Designing a nanobody against molybdopterin synthase subunit MoaD

The target is MoaD from an unclassified Nocardiopsis: MRVTVHLTSVLRVDAEGATHVPLEVEDGTELRGVLDALAARHPGLDRRIRDEQGALRRYVNVFVDQDECRSVGGLEAPVHDGSDVRLLPSVAGG

The starting nanobody, numbered sequentially along its chain: EVQLVESGGGLVQAGGSLRLSCAASGSISEKSIRRWYRQAPGKQRELVASIYYNGRTYYVDSVKGRFTISRDNAENTLYLQMNSLKPEDTAVYYCWDLNVGPIVIRYWGQGTQVTVSS

Backbone model:
């Protein structure tokens, strides 16, 4: 299944300037698996999103389509073919 | 398809050492990420260590300085050297591989038991 990860400007510096990353993953892959595939493409980006234990950093919001992931299972949130995953760091005045 | 088989687990006294191995059957992609996870009874599976294709490694804080992840590309084998073992390291240890081909696929091993007695 195809999933597209969308990056805000602050994250693009760790993704070689990419605004989005198209990924092909197995059917039934959850959000954790999508982020693992992203980490394979951009290892430096993963550290911005997840800590050393692999948990989402509390200041990072991830949307699977219209749902903020913590409301639908966090890293276990379901993802489907054609989903858009948006990475939104919530740092306001950094 | 990739199959992962762990070995090297067992019973060891606190302060001891074990070396876990994970043999891969099939082709491992050059841009893979390989990891060790563990699951203690009644707990969720947790990441222990990662090694990226570029040689970078990451460890959970509780094992830093005691555990070392490494790989042998010629033998398609992943290792976890575990030193200064503690009872809280008792868990089933799982080998994990992210295969980066046209489709990105995650593979899990069957697990190997590590038991650390005081």
């Amino acid at each position: 299944m195809r999933v597209t990860v969308h990056l805000t400007s602050v994250l693009r510096v760790d993704a070689e300037g990419a605004t989005h990353v198209p990924l092909e993953v197995e059917d039934g892959t959850e959000l954790r698996g999508v982020l693992d595939a992203l980490a394979a493409r951009h290892p430096g980006l993963d550290r911005r999103i997840r800590d050393e234990q692999g948990a989402l950093r509390r200041y990072v919001n991830v949307f699977v389509d219209q749902d903020e992931c913590r409301s639908v299972g966090g890293l276990e949130a379901p993802v489907h073919d054609g989903s858009d995953v948006r990475l939104l760091p919530s740092v306001a005045g950094g | 398809e990739v199959q992962l088989v762990e070995s090297g687990g067992g019973l060891v006294q606190a302060g001891g050492s074990l070396r876990l191995s994970c043999a891969a059957s099939g082709s491992i992609s050059e841009k893979s990420i390989r990891r060790w996870y563990r699951q203690a009874p009644g707990k969720q599976r947790e990441l222990v260590a990662s090694i990226y294709y570029n040689g970078r490694t990451y460890y959970v804080d509780s094992v830093k300085g005691r555990f070392t992840i490494s790989r042998d590309n010629a033998e398609n084998t992943l290792y976890l050297q575990m030193n200064s073992l503690k009872p809280e390291d008792t868990a089933v240890y799982y080998c994990w591989d992210l295969n980066v081909g046209p489709i990105v696929i995650r593979y899990w091993g069957q697990g190997t038991q590590v038991t650390v007695s005081s």

All structures and binding changes here are computed, and none has been checked by experiment.

Step 1. What do Ile33→Leu and Arg56→Met do to the starting nanobody, our first reference? Ile33, in CDR1, rests on the target's helical Ala39 and Ala40, while Arg56, in CDR2, lies near the target's Arg47. Result: The pair is computed to be favorable and becomes the reference. Leu33 keeps the Ala40 contact, and Met56 lies against Pro43 and Arg47. Relieving repulsion between the arginines may outweigh the loss of binder Tyr58's hydrogen bond and Arg106's salt bridge, though neither change is tested alone.

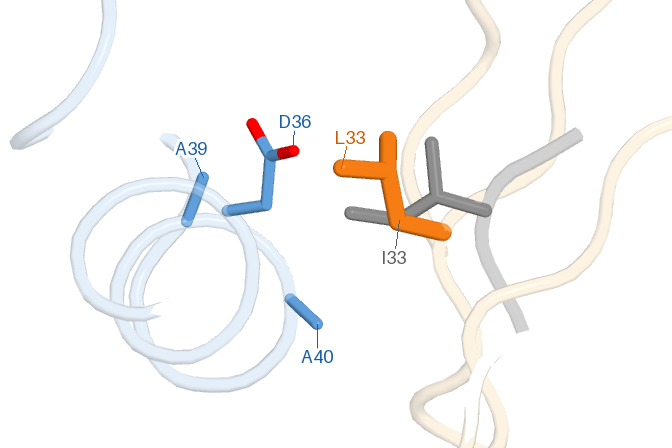
Ile33→Leu near target Asp36, Ala39 and Ala40, with the old side chain gray, the new one orange and target residues blue. Dashes in these pictures mark polar contacts in a single prediction; the discussion ignores those that don't recur across predictions.

Step 2. How do Leu33→Pro and Tyr59→Glu fare? Leu33 touches the target's Ala40, and Tyr59, in CDR2, grazes its Glu52. Result: This is a far poorer predicted binder. No reliable pose emerges. Proline could distort CDR1, or glutamate could repel the target's Glu52.

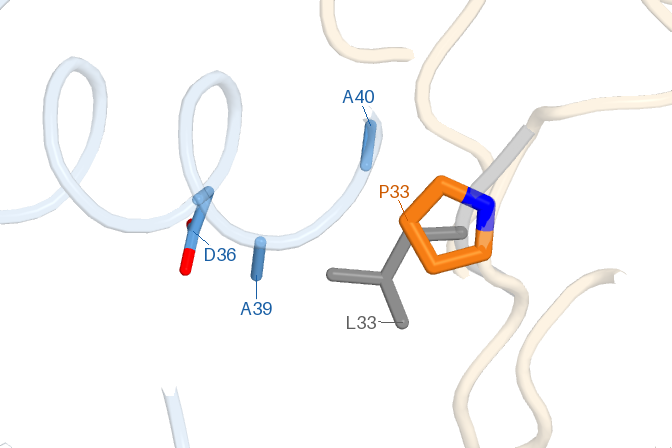
Leu33→Pro near target Asp36, Ala39 and Ala40.

Step 3. What about Tyr59→His on its own? The tyrosine sits at the fringe of the target's Glu52 loop. Result: The change is expected to enhance affinity and is carried forward. His59 only brushes Glu52 and Gln53, but the binder's framework Asp61 now hydrogen-bonds to Gln53. The benefit may be indirect, with the smaller ring letting this stretch settle against the target.

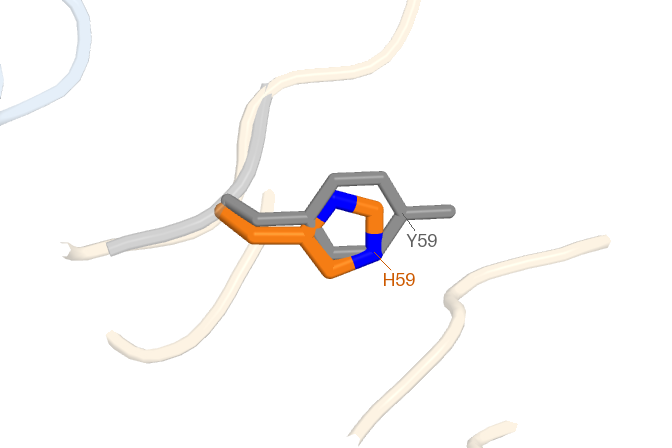
Tyr59→His, with no target residue close enough to be drawn.

Step 4. What happens with Leu33→Ser? In the current reference, the leucine lies against the target's Asp36 and Ala40. Result: Serine is computed to be strongly unfavorable. The model cannot place the nanobody with confidence. A small polar side chain probably leaves this patch of helix uncovered, suggesting that leucine's nonpolar bulk matters.

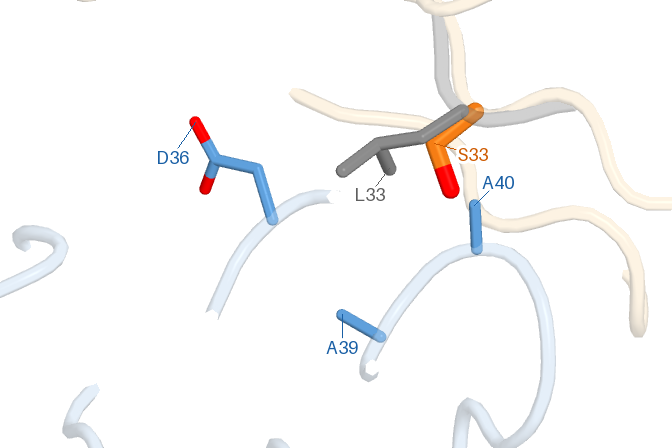
Leu33→Ser, overlaid on the reference pose, near target Asp36, Ala39 and Ala40.

Step 5. What comes of combining Leu33→Phe with Arg35→Ala? Leu33 covers the target's Asp36 and Ala40. Binder Arg35 forms a salt bridge with Asp36, though it also sits near the positive Arg50. Result: The combination is expected to reduce affinity sharply. The binding mode becomes uncertain. Alanine cannot make the salt bridge and phenylalanine may crowd the helix, so either could be responsible.

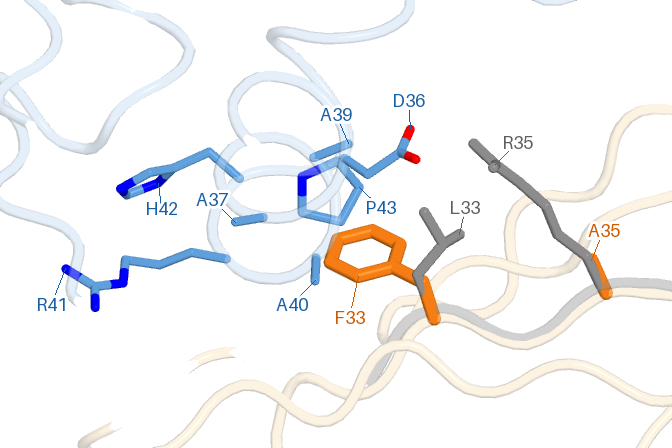
Leu33→Phe and Arg35→Ala, overlaid on the reference pose, near target residues including Asp36, Ala39 and Ala40.

Step 6. How does CDR3 respond to Ile105→Tyr? The isoleucine leans on the target's Glu26, just past a strand. Result: The variant is a poorer predicted binder. Tyr105 still meets Glu26, but binder Asp61 loses its hydrogen bonds to Gln53, elsewhere in the interface. The larger ring may shift the whole nanobody, although the local contacts do not explain the decline.

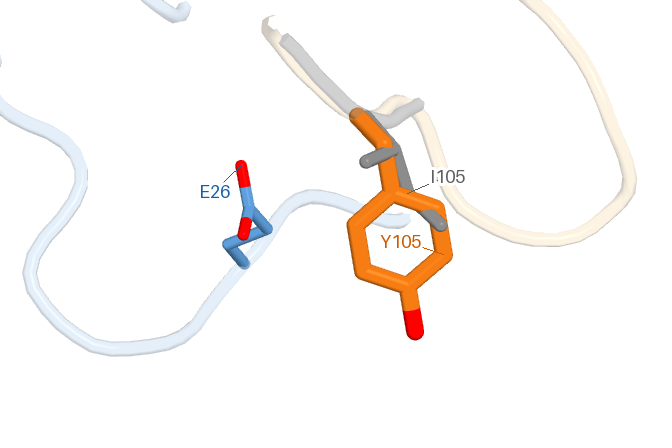
Ile105→Tyr beside target Glu26.

Step 7. What does Tyr58→Arg do in CDR2? The tyrosine currently rests against the target's Glu52. Result: Arginine is computed to be favorable, and this variant becomes the reference. Arg58 forms a salt bridge with Asp46, hydrogen-bonds to the backbone of Arg50 and Asp51, and lies along Asp51 and Glu52. A long, positive hydrogen-bond donor appears to suit these acidic side chains and backbone oxygens, despite the target's Arg57 nearby.

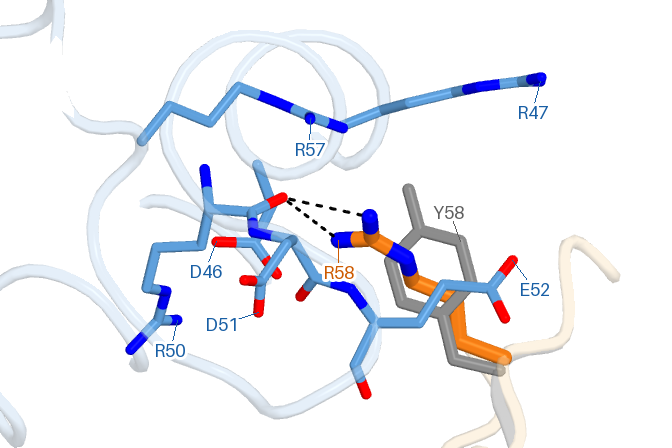
Tyr58→Arg among target Asp46, Arg50, Asp51, Glu52 and Arg57.

Step 8. Does Ile103→Val make a difference? This CDR3 isoleucine sits on the target's strand at Glu24 and Val25. Result: Predicted binding is essentially unchanged, so the reference keeps isoleucine. Valine reaches the same residues, suggesting that the extra carbon adds little.

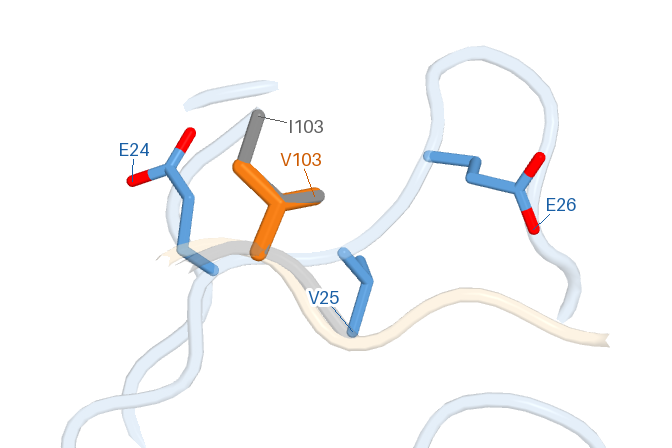
Ile103→Val beside target Glu24, Val25 and Glu26.

Step 9. What is the effect of Tyr53→Trp? The CDR2 tyrosine lies against the target's Pro43. Result: The change is computed to be neutral and is not kept. Trp53 holds on to Pro43 and adds a hydrogen bond to the backbone of Ala40, while binder Tyr52 loses touch with Ala39. The gain and loss may cancel.

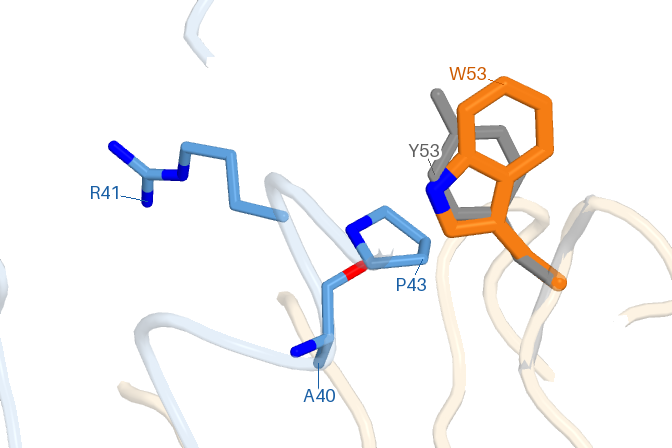
Tyr53→Trp near target Ala40, Arg41 and Pro43.

Step 10. And Tyr53→Phe? This removes only the hydroxyl from the ring that meets the target's Pro43. Result: Affinity is expected to stay about level, and tyrosine remains. Phe53 covers Pro43 too, and binder Tyr52 again lets go of Ala39. All three aromatics perform similarly, so ring contact with the proline seems sufficient.

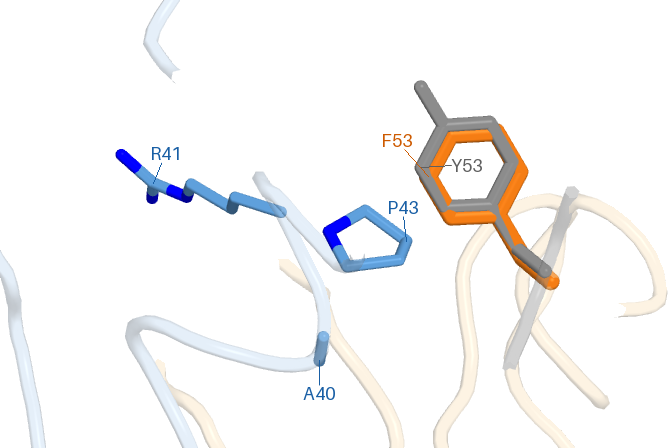
Tyr53→Phe near target Ala40, Arg41 and Pro43.

Step 11. What follows from Tyr52→Glu with Leu98→Gly? Tyr52, in CDR2, spans the target's Ala39, Pro43 and Asp46, hydrogen-bonding to the last. Leu98, in CDR3, covers Asp36 and Ala37. Result: Together they are computed to be highly unfavorable. No dependable complex is predicted. Glutamate would put negative charge beside Asp46 and glycine would strip away packing, but their shares cannot be separated.

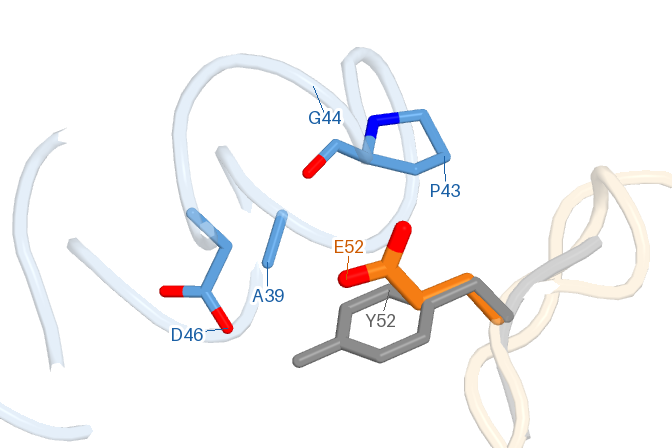
Tyr52→Glu, overlaid on the reference pose, near target Ala39, Pro43 and Asp46.

Step 12. What if arginine and tyrosine trade places, through Tyr52→Arg and Arg58→Tyr? Both existing side chains engage the target's Asp46, by a hydrogen bond and a salt bridge respectively. Result: The swap yields a much poorer predicted binder. Its position on the target is unresolved. Returning to Tyr58 undoes step 7, but earlier designs docked with that residue, so losing the ring at 52 probably contributes too.

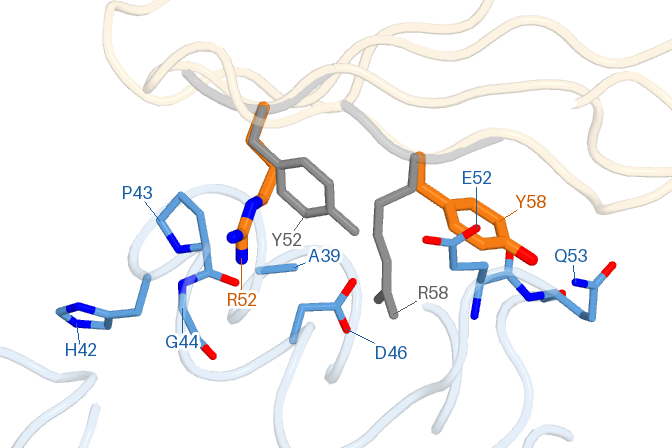
Tyr52→Arg and Arg58→Tyr, overlaid on the reference pose, near target residues including Pro43, Asp46 and Glu52.

Step 13. How does Pro102→Lys play out? This CDR3 proline only skims the target's Glu24. Result: No real shift in affinity is expected, and the reference stands. Lysine stays just as peripheral and forms no salt bridge, which may be why its charge brings no benefit.

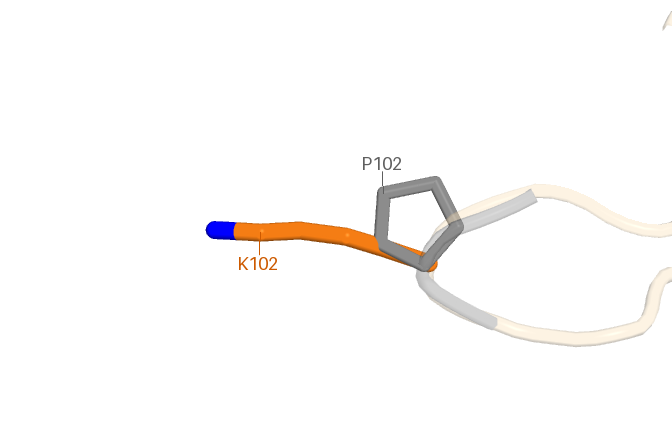
Pro102→Lys, with no target residue close enough to be drawn.

Step 14. What do Arg58→Trp and Ile103→Tyr do together? Arg58 ties the target's Asp46 to the neighboring loop, and Ile103 contacts its Glu24 and Val25. Result: The pair is expected to reduce affinity greatly. Trp58 rests on Glu52 and Gln53 without arginine's salt bridge or hydrogen bonds, and Tyr103 touches only Glu24. CDR3 gains some packing elsewhere but loses its hold on Glu26. The missing polar network is a plausible cause, though either change could contribute.

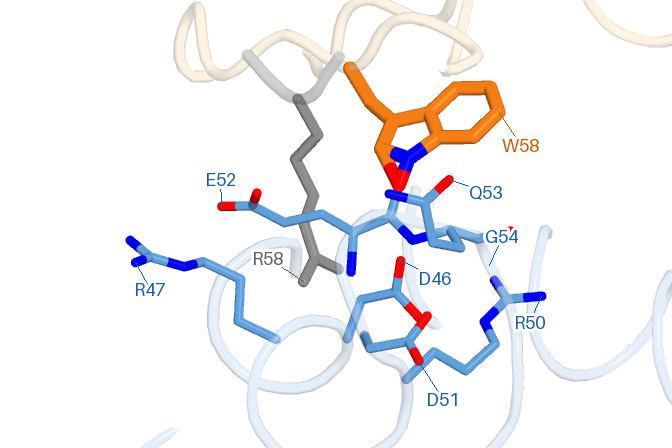
Arg58→Trp near target residues including Asp46, Glu52 and Gln53.

Step 15. How do Tyr52→Leu and Asn54→Asp compare with the reference? Both CDR2 residues touch the target's Pro43, and Tyr52 also reaches Ala39 and hydrogen-bonds to Asp46. Result: They are computed to be very unfavorable. Leu52 retains Ala39 and Pro43 but loses Asp46, while Asp54 stays on Pro43. Binder Leu33, Met56 and Leu98 all shed contacts, although Arg106 regains a salt bridge with the target's Glu30. The lost hydrogen bond, or added negative charge on a largely acidic surface, may be to blame.

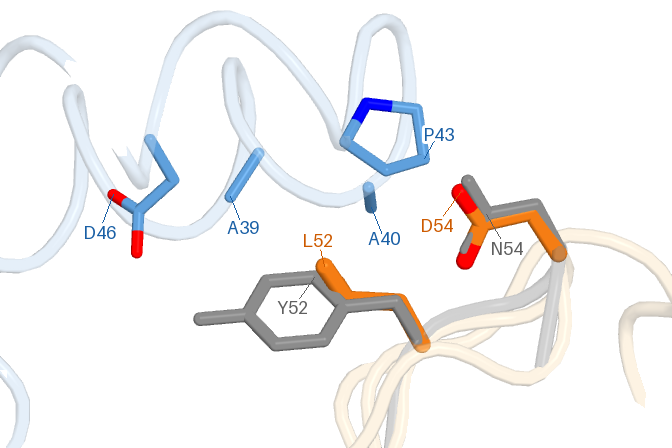
Tyr52→Leu and Asn54→Asp near target Ala39, Ala40, Pro43 and Asp46.

Step 16. Where do Leu33→Val and Arg58→Phe lead? Leu33 sits on the target's Asp36 and Ala40, and Arg58 bonds to Asp46 and the loop backbone. Result: This variant is a markedly poorer predicted binder. The prediction offers no trustworthy arrangement. Valine may be too short to cover the helix, and phenylalanine cannot supply arginine's polar bonds, but the effects are entangled.

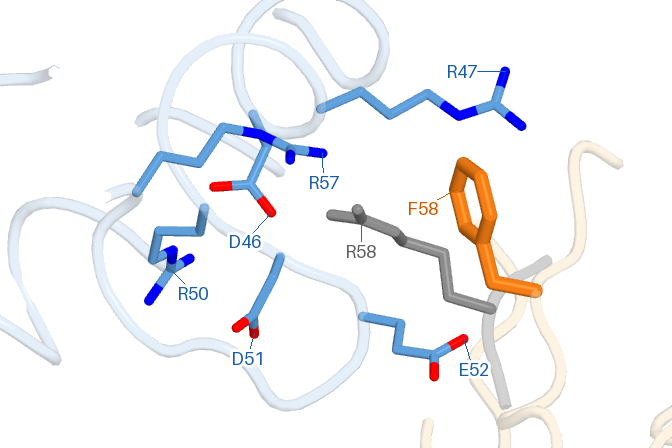
Arg58→Phe near target residues including Asp46, Arg50, Asp51 and Glu52.

Step 17. What does Asn54→Tyr bring? The asparagine adjoins the target's Pro43. Result: Tyrosine is expected to reduce affinity and is not adopted. It still touches Pro43, but binder Leu33 loses Asp36 and Tyr52 loses Ala39. The added bulk may nudge these neighbors off the helix.

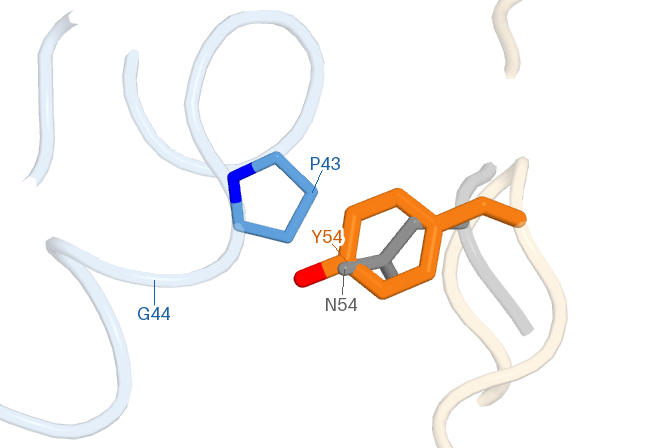
Asn54→Tyr beside target Pro43 and Gly44.

The best design is the reference from step 7, carrying Ile33→Leu, Arg56→Met, Tyr58→Arg and Tyr59→His. It has a confidently modelled interface and is a far better predicted binder than the start.

Its sequence: EVQLVESGGGLVQAGGSLRLSCAASGSISEKSLRRWYRQAPGKQRELVASIYYNGMTRHVDSVKGRFTISRDNAENTLYLQMNSLKPEDTAVYYCWDLNVGPIVIRYWGQGTQVTVSS

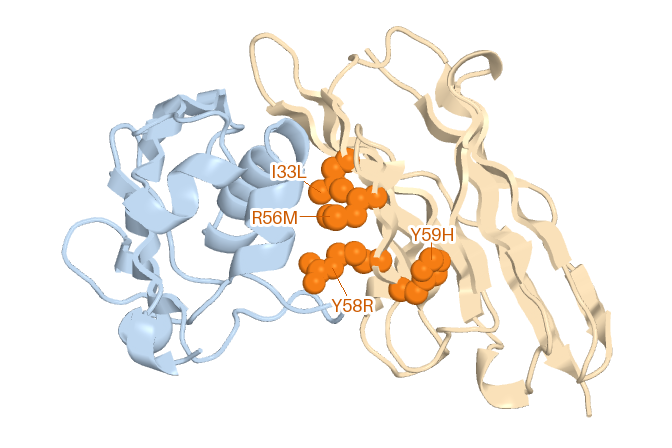
The final complex, with the target pale blue, the binder pale orange and side chains that differ from the start as orange spheres.

So what does this target want? Along its helical face, the predictions favor a medium-sized aliphatic residue at binder position 33, with Arg35 pairing with the target's Asp36, and Trp96 and Leu98 packing alongside. Around the target's Pro43, they favor Tyr52, any of the tested aromatics at 53, compact Asn54 and uncharged Met56. The target's Asp46 and following loop suit Arg58, while His59 seems to help Asp61 reach Gln53. At the target's strand, binder Val104 makes a backbone hydrogen bond to Glu24, flanked by isoleucine or valine at 103 and isoleucine at 105.

The predictions argue against serine at 33 and tyrosine at 54 or 105. Replacing Arg35, Tyr52, Arg58 or Leu98 also looks risky, though those losses came only in paired changes. Neither an extra hydrogen bond at 53 nor a positive charge at 102 brings a predicted gain.